Q: The target is an autotransporter-associated beta strand repeat-containing protein from Enterobacterales, possibly just one domain of it: QALGTSTLVTTGSVVDYAAGVDIANTIVIQSNTTQFQVLSGTATQTGQVQESGGARPLEKIGDGTLIVHQLSNSGTTTVSAGTLQ

The starting binder is an antibody Fv: VH: QVQLVQSGAEVKKPGSSVKVSCKASGGTFSDYAYSWVRQAPGQGLEWMGGIIPIYGKANYAQKFQGRVTITADESTSTAYMELSSLRSEDTAVYYCAREGYGIFGIIIYSFNEHIIWGQGTTVTVSS VL: QSALTQPASVSASPGQSITISCTGTSSDIGNFYPVSWYQQHPGKAPKLLIFDVNRRSSGVSHRFSGSKSGNTASLTISGLQAEDEADYYCASYKGNRRYVFGTGTKVTVL

Computed backbone of the complex, before any changes:
């Protein structure tokens, strides 16, 4: 089910982007085990990435590119593969 | 309420193939990740592979690469696992499981509390 | 693909606490990947106990807790009860939409 521009809350999830997608939903990170994965191509997260419950780390994985417009987590952001812009 | 209903038990000869179905009912099919997990008698759980129907690609454990084919049919809300060149050690209960959830263009998954298991399908390989 | 390593069996008396280890590598447990724990009684499908390292699934007793350090995840069962006698499996994401289970641990309540 498409949720339009509603806010998504993750609790230690892999957020797996399709190539070529543009995601306007706000994402709230509530865990220290969150990965944003783009396996190939380029995806865009235009919605804000926020955190709650403390400073949350974020890891970018997968060989593709993720373009993030507004990344607001205050924990460490690590790029393990591909590109995070 | 969403259920995963698997096809019935199968008895197969060595060298043949089996195709197990996993029909999702009571919900949206394509917005989830589907995994196949088997368990031989007295043995542990073994992840075989999975598919995300909206992305159309299957991923396999290296052990099963070349013998397993995992597919999804959105029109019937059914995932399939086909295992070829069967041997006696392939005797097991085969489970499908659904996890995660999607919105248009992303899937969020990690063995979260929303996982749903099928009832299992017993496959017996004997001569 | 290597399974995550768990002890084959653990036993203890009612009321004691046990810890089950689940050891992997830097490419699974050792990453910031989520880890899950499942309980399985004979003849039944696995039941999710713990997800995201240390979060209890709905309806799971507070006697179950999870943790992770380095390449090892741990499940602790405090106040062991007869119904805890079962097989327990860890699982971890391995990247590239792939997963791995642990070898399993049989818990016996003495």
């Amino acid at each position: 089910q498409a949720l339009g521009t509603s806010t998504l809350v993750t609790t230690g999830s892999v957020v797996d982007y399709a190539a070529g997608v543009d995601i306007a939903n706000t994402i709230v990170i509530q865990s220290n085990t969150t990965q944003f994965q783009v396996l190939s191509g380029t995806a865009t997260q235009t919605g804000q990435v926020q955190e709650s419950g403390g400073a949350r780390p974020l890891e970018k994985i997968g060989d593709g590119t993720l373009i993030v417009h507004q990344l607001s987590n205050s924990g460490t952001t690590t790029v393990s593969a591909g590109t995070l812009q | 309420q969403v259920q995963l209903v698997q096809s019935g038990a199968e008895v197969k000869k060595p060298g043949s193939s089996v195709k197990v179905s996993c029909k999702a009912s009571g919900g949206t099919f394509s917005d989830y990740a589907y995994s196949w997990v088997r368990q031989a008698p007295g043995q542990g759980l073994e992840w075989m592979g999975g598919i995300i129907p909206i992305y159309g690609k299957a991923n396999y454990a290296q052990k099963f690469q070349g013998r397993v084919t995992i597919t999804a049919d959105e029109s019937t809300s059914t995932a399939y696992m086909e295992l070829s060149s069967l041997r006696s050690e392939d005797t097991a209960v085969y489970y499908c499981a659904r996890e995660g959830y999607g919105i248009f263009g992303i899937i969020i998954y990690s063995f979260n509390e929303h996982i749903i298991w099928g009832q299992g399908t017993t496959v017996t390989v004997s001569s | 693909q290597s399974a995550l390593t768990q002890p084959a069996s653990v036993s203890a008396s009612p009321g004691q606490s046990i810890t089950i280890s689940c050891t992997g590598t830097s490419s699974d447990i050792g990453n910031f990947y989520p880890v899950s724990w499942y309980q399985q009684h004979p003849g039944k499908a696995p039941k999710l106990l713990i997800f995201d390292v240390n979060r209890r699934s709905s309806g799971v007793s507070h006697r179950f807790s999870g943790s992770k350090s380095g390449n090892t995840a741990s499940l602790t069962i405090s106040g062991l009860q007869a119904e805890d006698e079962a097989d327990y499996y860890c699982a971890s994401y391995k990247g590239n939409r792939r997963y791995v289970f642990g070898t399993g641990t049989k818990v016996t309540v003495l």

Where do they meet?

A: Structure prediction, rather than measurement, supplies every pose and binding outcome here. Binder residues carry H: or L: for the heavy or light chain, target residues have no prefix, and numbering is sequential along each chain.

CDR-H3 runs alongside the target, with H:Tyr109, H:Ile107 and H:Gly105 making backbone hydrogen bonds to Val14, Asp16 and Ala18. H:Ile106 rests against Val15, Tyr17 and Ile23. The light chain meets the Thr11–Gly12 loop and the area around Gln35, and L:Arg97 forms a salt bridge with Asp16. Each variant is compared with the reference, the best design so far.

Q: What does H:Y55G/H:Y109F/L:R55S do?

A: Predicted binding is reduced. In the reference, H:Tyr55 of CDR-H2 hydrogen-bonds to the backbone of Asp16 and Ala18, H:Tyr109 to Asp16 and Gln37, and L:Arg55 of CDR-L2 to the Gln30 backbone. The substitutions remove or shorten those polar groups, but the variant has no reliable pose, so the loss cannot be traced to any one.

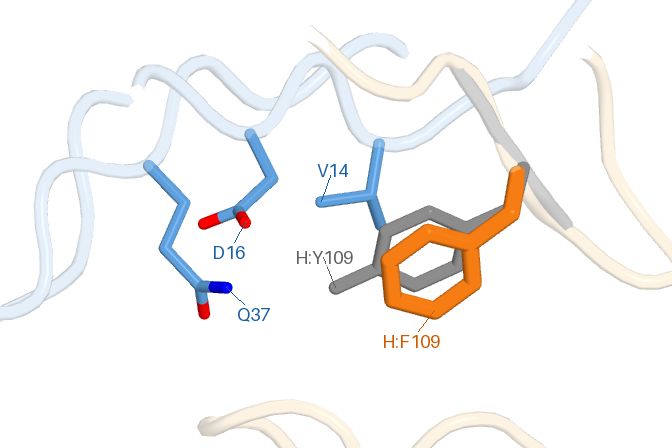
H:Y109F near target Val14, Asp16 and Gln37, with the old side chain gray, the new one orange and target residues blue. The close-ups each come from a single predicted structure, whose polar contacts are dashed; the text counts only contacts that most of the models share.

Q: And H:G105W/L:D52Y/L:R55S?

A: This is predicted to be very harmful. H:Gly105 pairs with the Ala18 backbone, and L:Asp52 in CDR-L2 hydrogen-bonds to Ser31 and Thr33. Large rings might crowd both places, and L:Arg55 is shortened too. The pose is too uncertain to separate these possibilities.

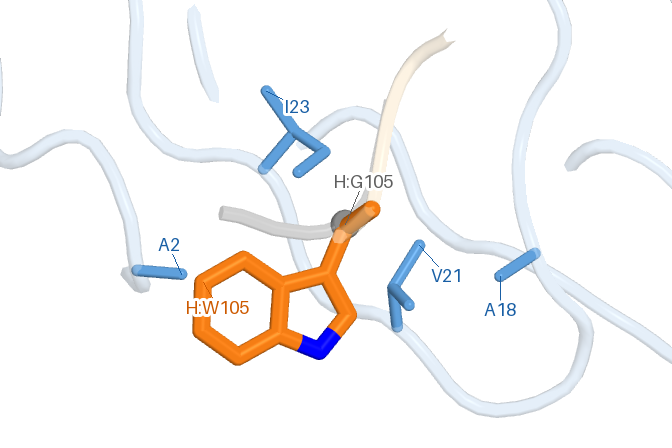
H:G105W with target Ala2, Ala18, Val21 and Ile23.

Q: What about H:Y55W/L:P34Y/L:N96G?

A: Predicted binding is greatly improved, and this becomes the reference. H:Trp55 still lies against Asp16 and Ala18, without the tyrosine's hydrogen bonds. In CDR-L1, L:Tyr34 contacts Ser13 where proline met Gly12. L:Gly96 in CDR-L3 only grazes Leu39, much as asparagine did. Elsewhere, L:Phe32 reaches Ile61, L:Asp52 bonds to Ser13, and L:Arg55 to the Thr11 backbone. The light chain seems to settle differently, though this variant cannot show which substitution is responsible.

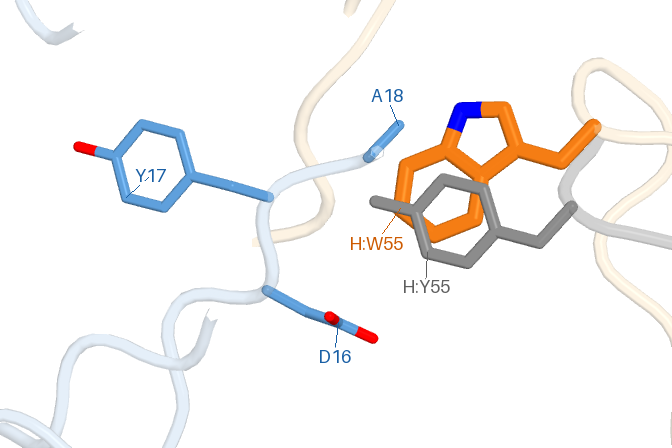
H:Y55W beside target Asp16, Tyr17 and Ala18.

Q: How does H:F104G fare?

A: Predicted binding is reduced. This CDR-H3 phenylalanine only brushes Gln1 and Ile23, and glycine is similarly distant from Val21 and Ile23. Yet the light chain's recently gained contacts with Ile61, Ser13 and the Thr11 backbone disappear. A more flexible loop may position the whole Fv less well.

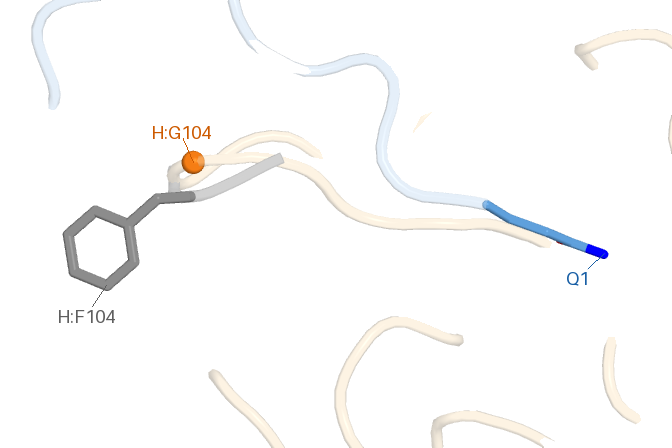
H:F104G with target Gln1.

Q: What happens with H:I107Q?

A: The substitution is predicted to be strongly harmful. Glutamine keeps this position's backbone hydrogen bond with Asp16, while L:Asp52 loses its bond to Ser13. That hardly explains so large a drop. Isoleucine's hydrophobic bulk and shape may support the paired stretch of CDR-H3.

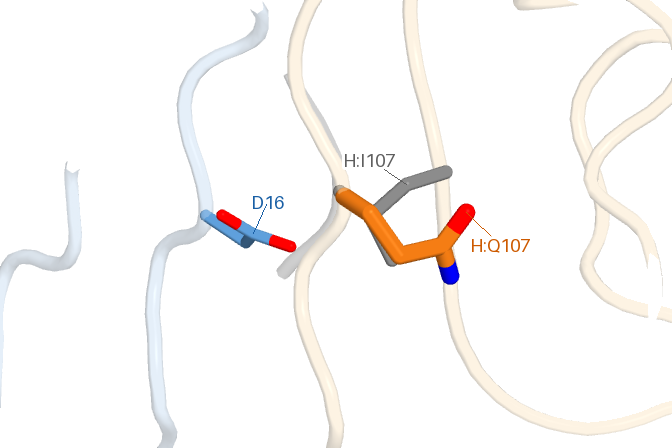
H:I107Q next to target Asp16.

Q: And H:H114E?

A: It is predicted to be helpful, and joins the three earlier substitutions in the reference. Neither histidine nor glutamate at this CDR-H3 position holds a steady contact with the target. The backbone of H:Phe111, however, gains a hydrogen bond to Thr11, so the acidic side chain may act indirectly on the loop's conformation.

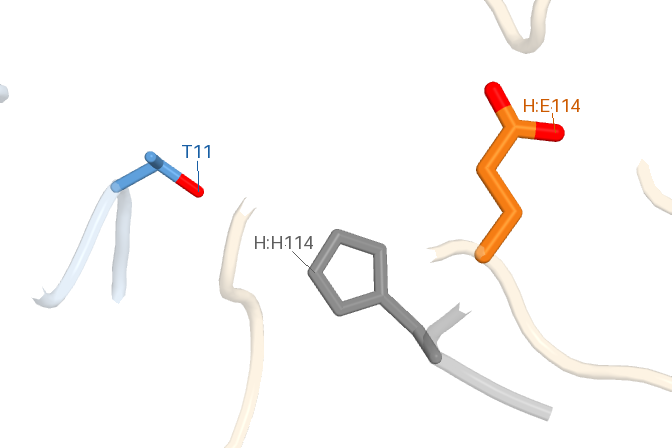
H:H114E with target Thr11.

Q: What comes of H:W55Y/H:F104G/H:I107V?

A: Predicted binding is sharply reduced. H:Tyr55 lacks the tryptophan's contact with Ala18. H:Val107 keeps the backbone bond with Asp16 but no longer nestles against it, and position 104 stays marginal. Further along, H:Ile108 leaves Thr10, and H:Ser110 loses hydrogen bonds to Thr11 and Ser13. CDR-H3 appears to loosen, with the blame unresolved.

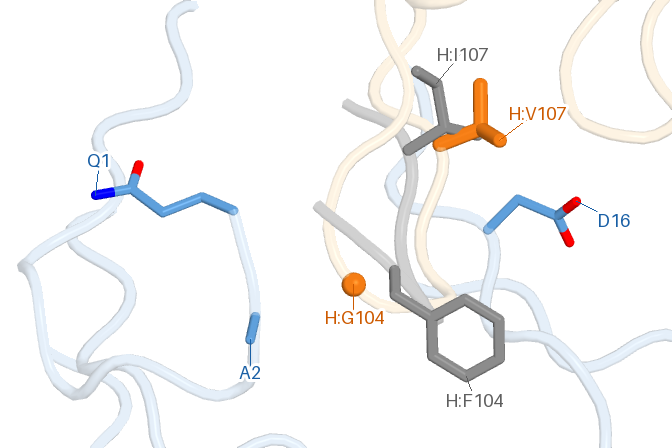
H:I107V and H:F104G with target Gln1, Ala2 and Asp16.

Q: How about H:F104G/L:R55Q/L:G96N?

A: The combination is predicted to be harmful. The shorter, neutral L:Gln55 loses arginine's packing and hydrogen bond at Thr11, while positions 104 and 96 have little or no target contact before or after. H:Ser110 and H:Phe111 also lose backbone bonds to Thr11, and new contacts between H:Tyr109 and Asp16 apparently do not compensate.

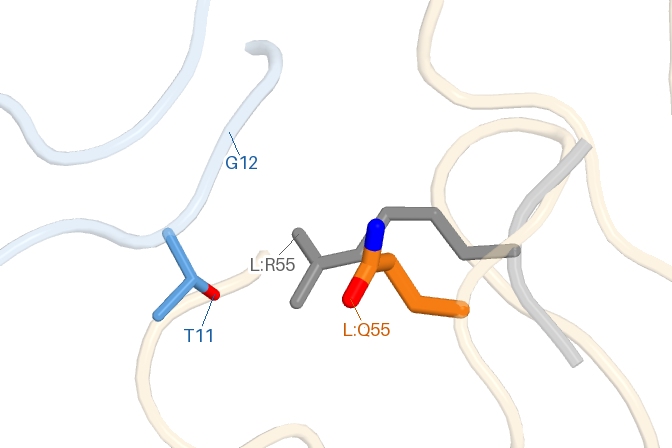
L:R55Q near target Thr11 and Gly12.

Q: What does H:I107V/L:Y34L/L:G96N give?

A: Predicted binding is much reduced. H:Val107 again retains only the backbone bond to Asp16. L:Leu34 keeps the Ser13 contact and adds Val14, while L:Asn96 stays at the edge of Gln37 and Leu39. H:Ile106 comes away from Val15 and H:Ile108 from Leu8, suggesting poorer hydrophobic packing that cannot be pinned on one substitution.

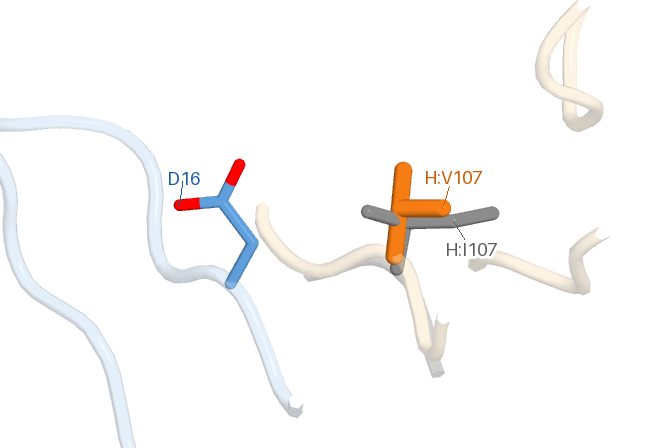
H:I107V beside target Asp16.

Q: And H:I107V alone?

A: Even alone, it is predicted to be very harmful. The backbone bond survives, but the side chain no longer touches Asp16, and H:Phe111 loses its bond to Thr11. Valine is hydrophobic and branched like isoleucine, just one carbon smaller. Together with the glutamine result, this suggests that the position needs isoleucine's particular size and shape.

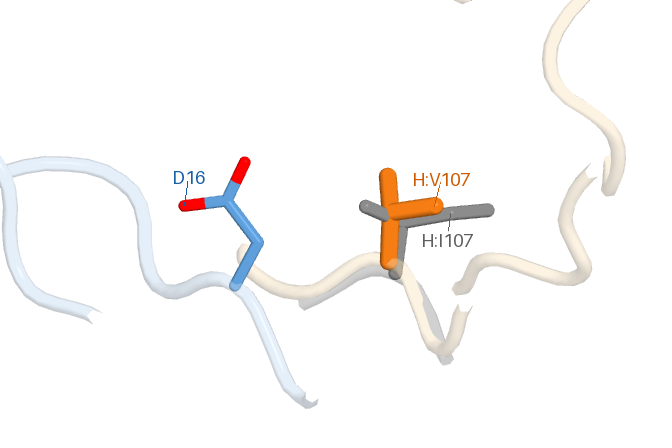
The single substitution H:I107V with target Asp16.

Q: What about L:G96N alone?

A: Predicted binding is greatly reduced. Asparagine actually makes more local contact than glycine, bonding to Gln37 through its backbone and resting against Leu39. Meanwhile, H:Ser110 loses its bonds to Thr11 and Ser13, and H:Ile107 its packing against Asp16. Glycine may let CDR-L3 sit in a way that suits CDR-H3. This reversal also suggests that L:N96G contributed to the earlier gain.

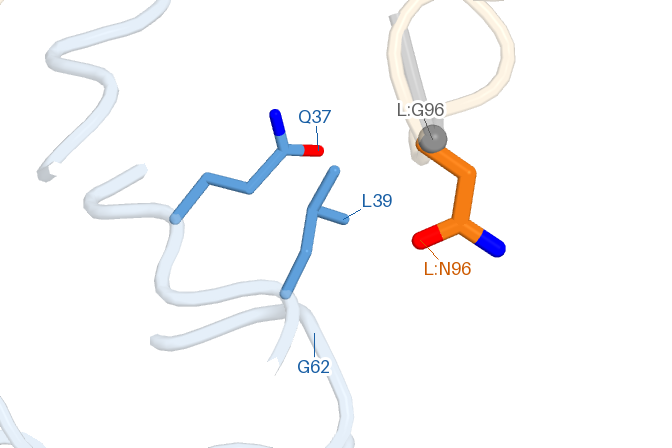
L:G96N with target Gln37, Leu39 and Gly62, the old binder overlaid on the new pose.

Q: How does L:R55F do?

A: It is predicted to be strongly harmful. Arginine lies against Thr11 and donates a hydrogen bond to its backbone. A phenyl ring cannot make that bond, and here it finds no lasting contact. H:Ser110 also leaves Gly12, and H:Phe111 loses its bond to Thr11.

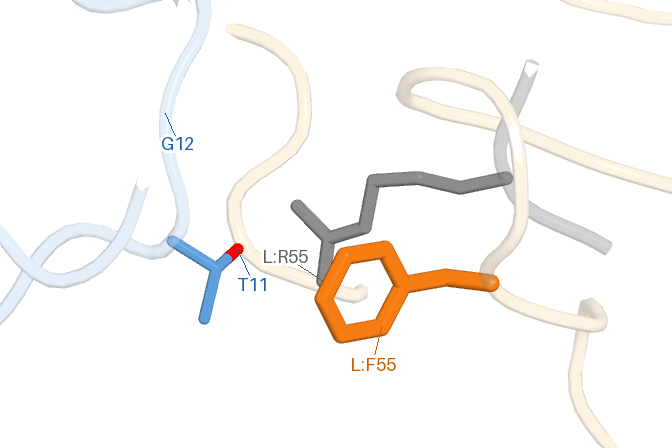
L:R55F near target Thr11 and Gly12.

Q: And H:W55Y/L:Y33H/L:Y34L?

A: Predicted binding is reduced, and the pose shifts. L:Tyr33 in CDR-L1 spans Ser13, Thr33 and Gln35, with a backbone bond to Gln35, whereas histidine merely skims Thr33. L:Leu34 touches Gly12 as well as Ser13, and H:Tyr55 keeps the Ala18 contact. H:Ile108 loses Leu8 and Thr10. The smaller ring at position 33 is a plausible cause, but it is not isolated.

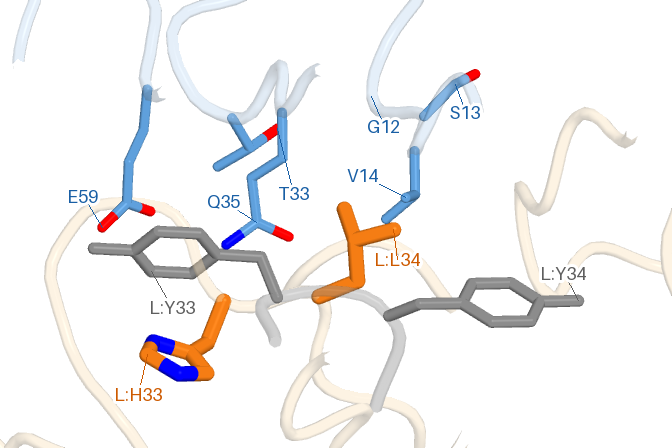
L:Y33H and L:Y34L with target Gly12, Ser13, Val14, Thr33, Gln35 and Glu59.

Q: What is the effect of L:R55Y?

A: Predicted binding is markedly reduced. Tyrosine can donate a hydrogen bond, yet it keeps none of arginine's contact with Thr11. H:Ser110 and H:Phe111 lose their bonds to that loop too. Since glutamine and phenylalanine also lose contact, arginine's long, flexible reach and charged tip probably matter.

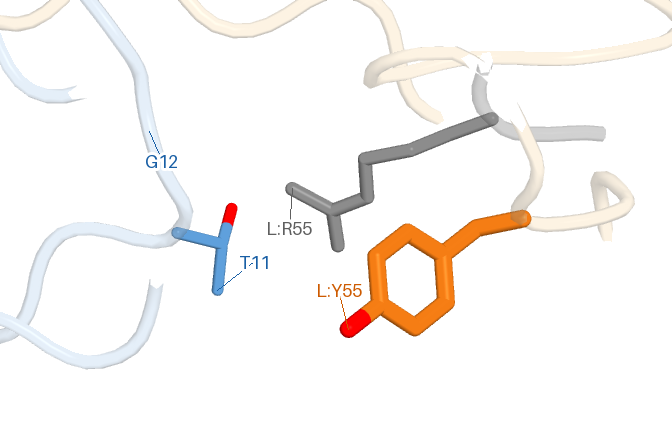
L:R55Y beside target Thr11 and Gly12.

Q: What does H:F104G do now that the reference carries H:Glu114?

A: Here it is predicted to be very harmful. Phenylalanine only brushes Ile23, and glycine only brushes Leu3, Val21 and Ile23. The losses are again remote, in the bonds from H:Ser110 to Thr11 and Ser13 and from L:Asn31 to Gln35. That fits a role in shaping CDR-H3. The drop is larger than when L:R55Q and L:G96N accompany it, so these effects do not simply add.

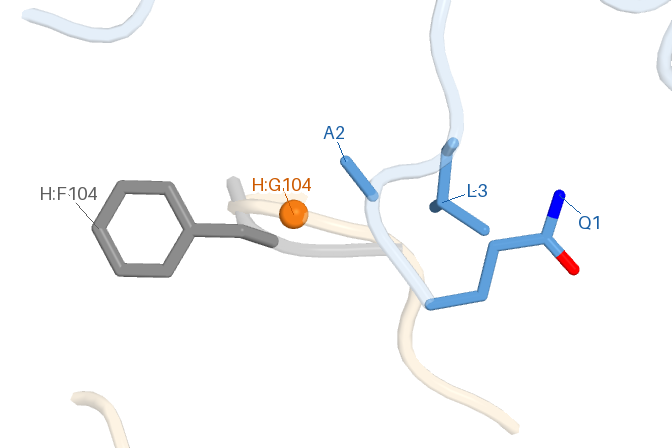
H:F104G with target Gln1, Ala2 and Leu3.

Q: And H:Y101V?

A: Predicted binding is substantially reduced. This CDR-H3 tyrosine rests against Leu8, which valine seems too short to reach. H:Ile107 loses its packing against Asp16, and H:Ser110 and H:Phe111 lose backbone bonds to Thr11, so the ring may also brace the loop.

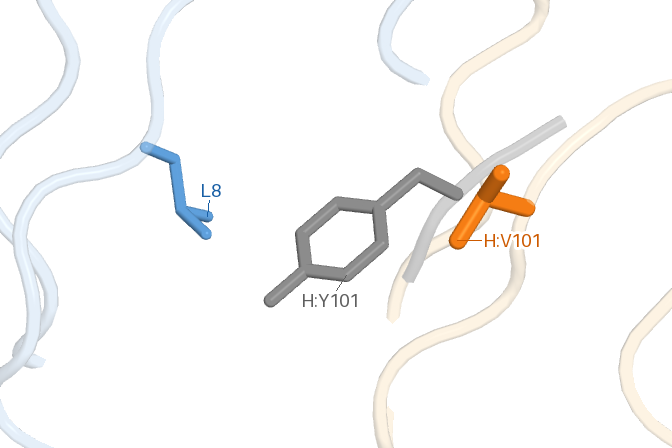
H:Y101V near target Leu8.

Q: Which design is best overall?

A: The one carrying H:Y55W/H:H114E/L:P34Y/L:N96G. Its predicted binding is greatly improved over the start, with moderate confidence in the modelled interface.

Its sequence is: VH: QVQLVQSGAEVKKPGSSVKVSCKASGGTFSDYAYSWVRQAPGQGLEWMGGIIPIWGKANYAQKFQGRVTITADESTSTAYMELSSLRSEDTAVYYCAREGYGIFGIIIYSFNEEIIWGQGTTVTVSS VL: QSALTQPASVSASPGQSITISCTGTSSDIGNFYYVSWYQQHPGKAPKLLIFDVNRRSSGVSHRFSGSKSGNTASLTISGLQAEDEADYYCASYKGGRRYVFGTGTKVTVL

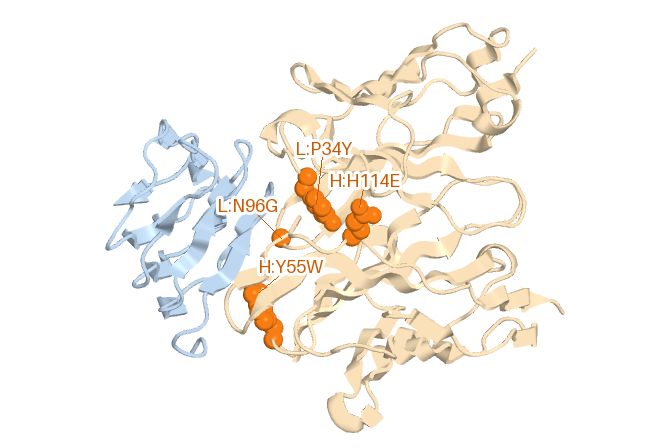
The whole final complex, with the target pale blue, the binder pale orange and side chains that differ from the start as orange spheres.

Q: So what does this target want from a binder?

A: The predictions favor a CDR-H3 that pairs like a beta strand with the target backbone, through H:Gly105, H:Ile107, H:Tyr109 and H:Ser110 at Ala18, Asp16, Val14 and Thr11. Large hydrophobic side chains at H:101, H:106 and H:108 cover the patch around Leu8 and Val15. Isoleucine is preferred at H:107, phenylalanine at H:104 and glutamate at H:114, the last two apparently acting indirectly.

In the light chain, they favor arginine at L:55 to reach Thr11 and glycine at L:96. The best design also keeps L:Arg97 paired with Asp16 and aromatic rings at L:32, L:33, L:34 and H:55, although their individual contributions are not isolated.

They argue against shrinking H:101, H:104 or H:107, putting glutamine at H:107 or an aromatic ring at L:55, and restoring asparagine at L:96. Extra contacts around Asp16 or Gln37 repeatedly accompany weaker predicted binding when CDR-H3 loses hydrogen bonds to the Thr11–Ser13 loop, so that loop is the hold to protect.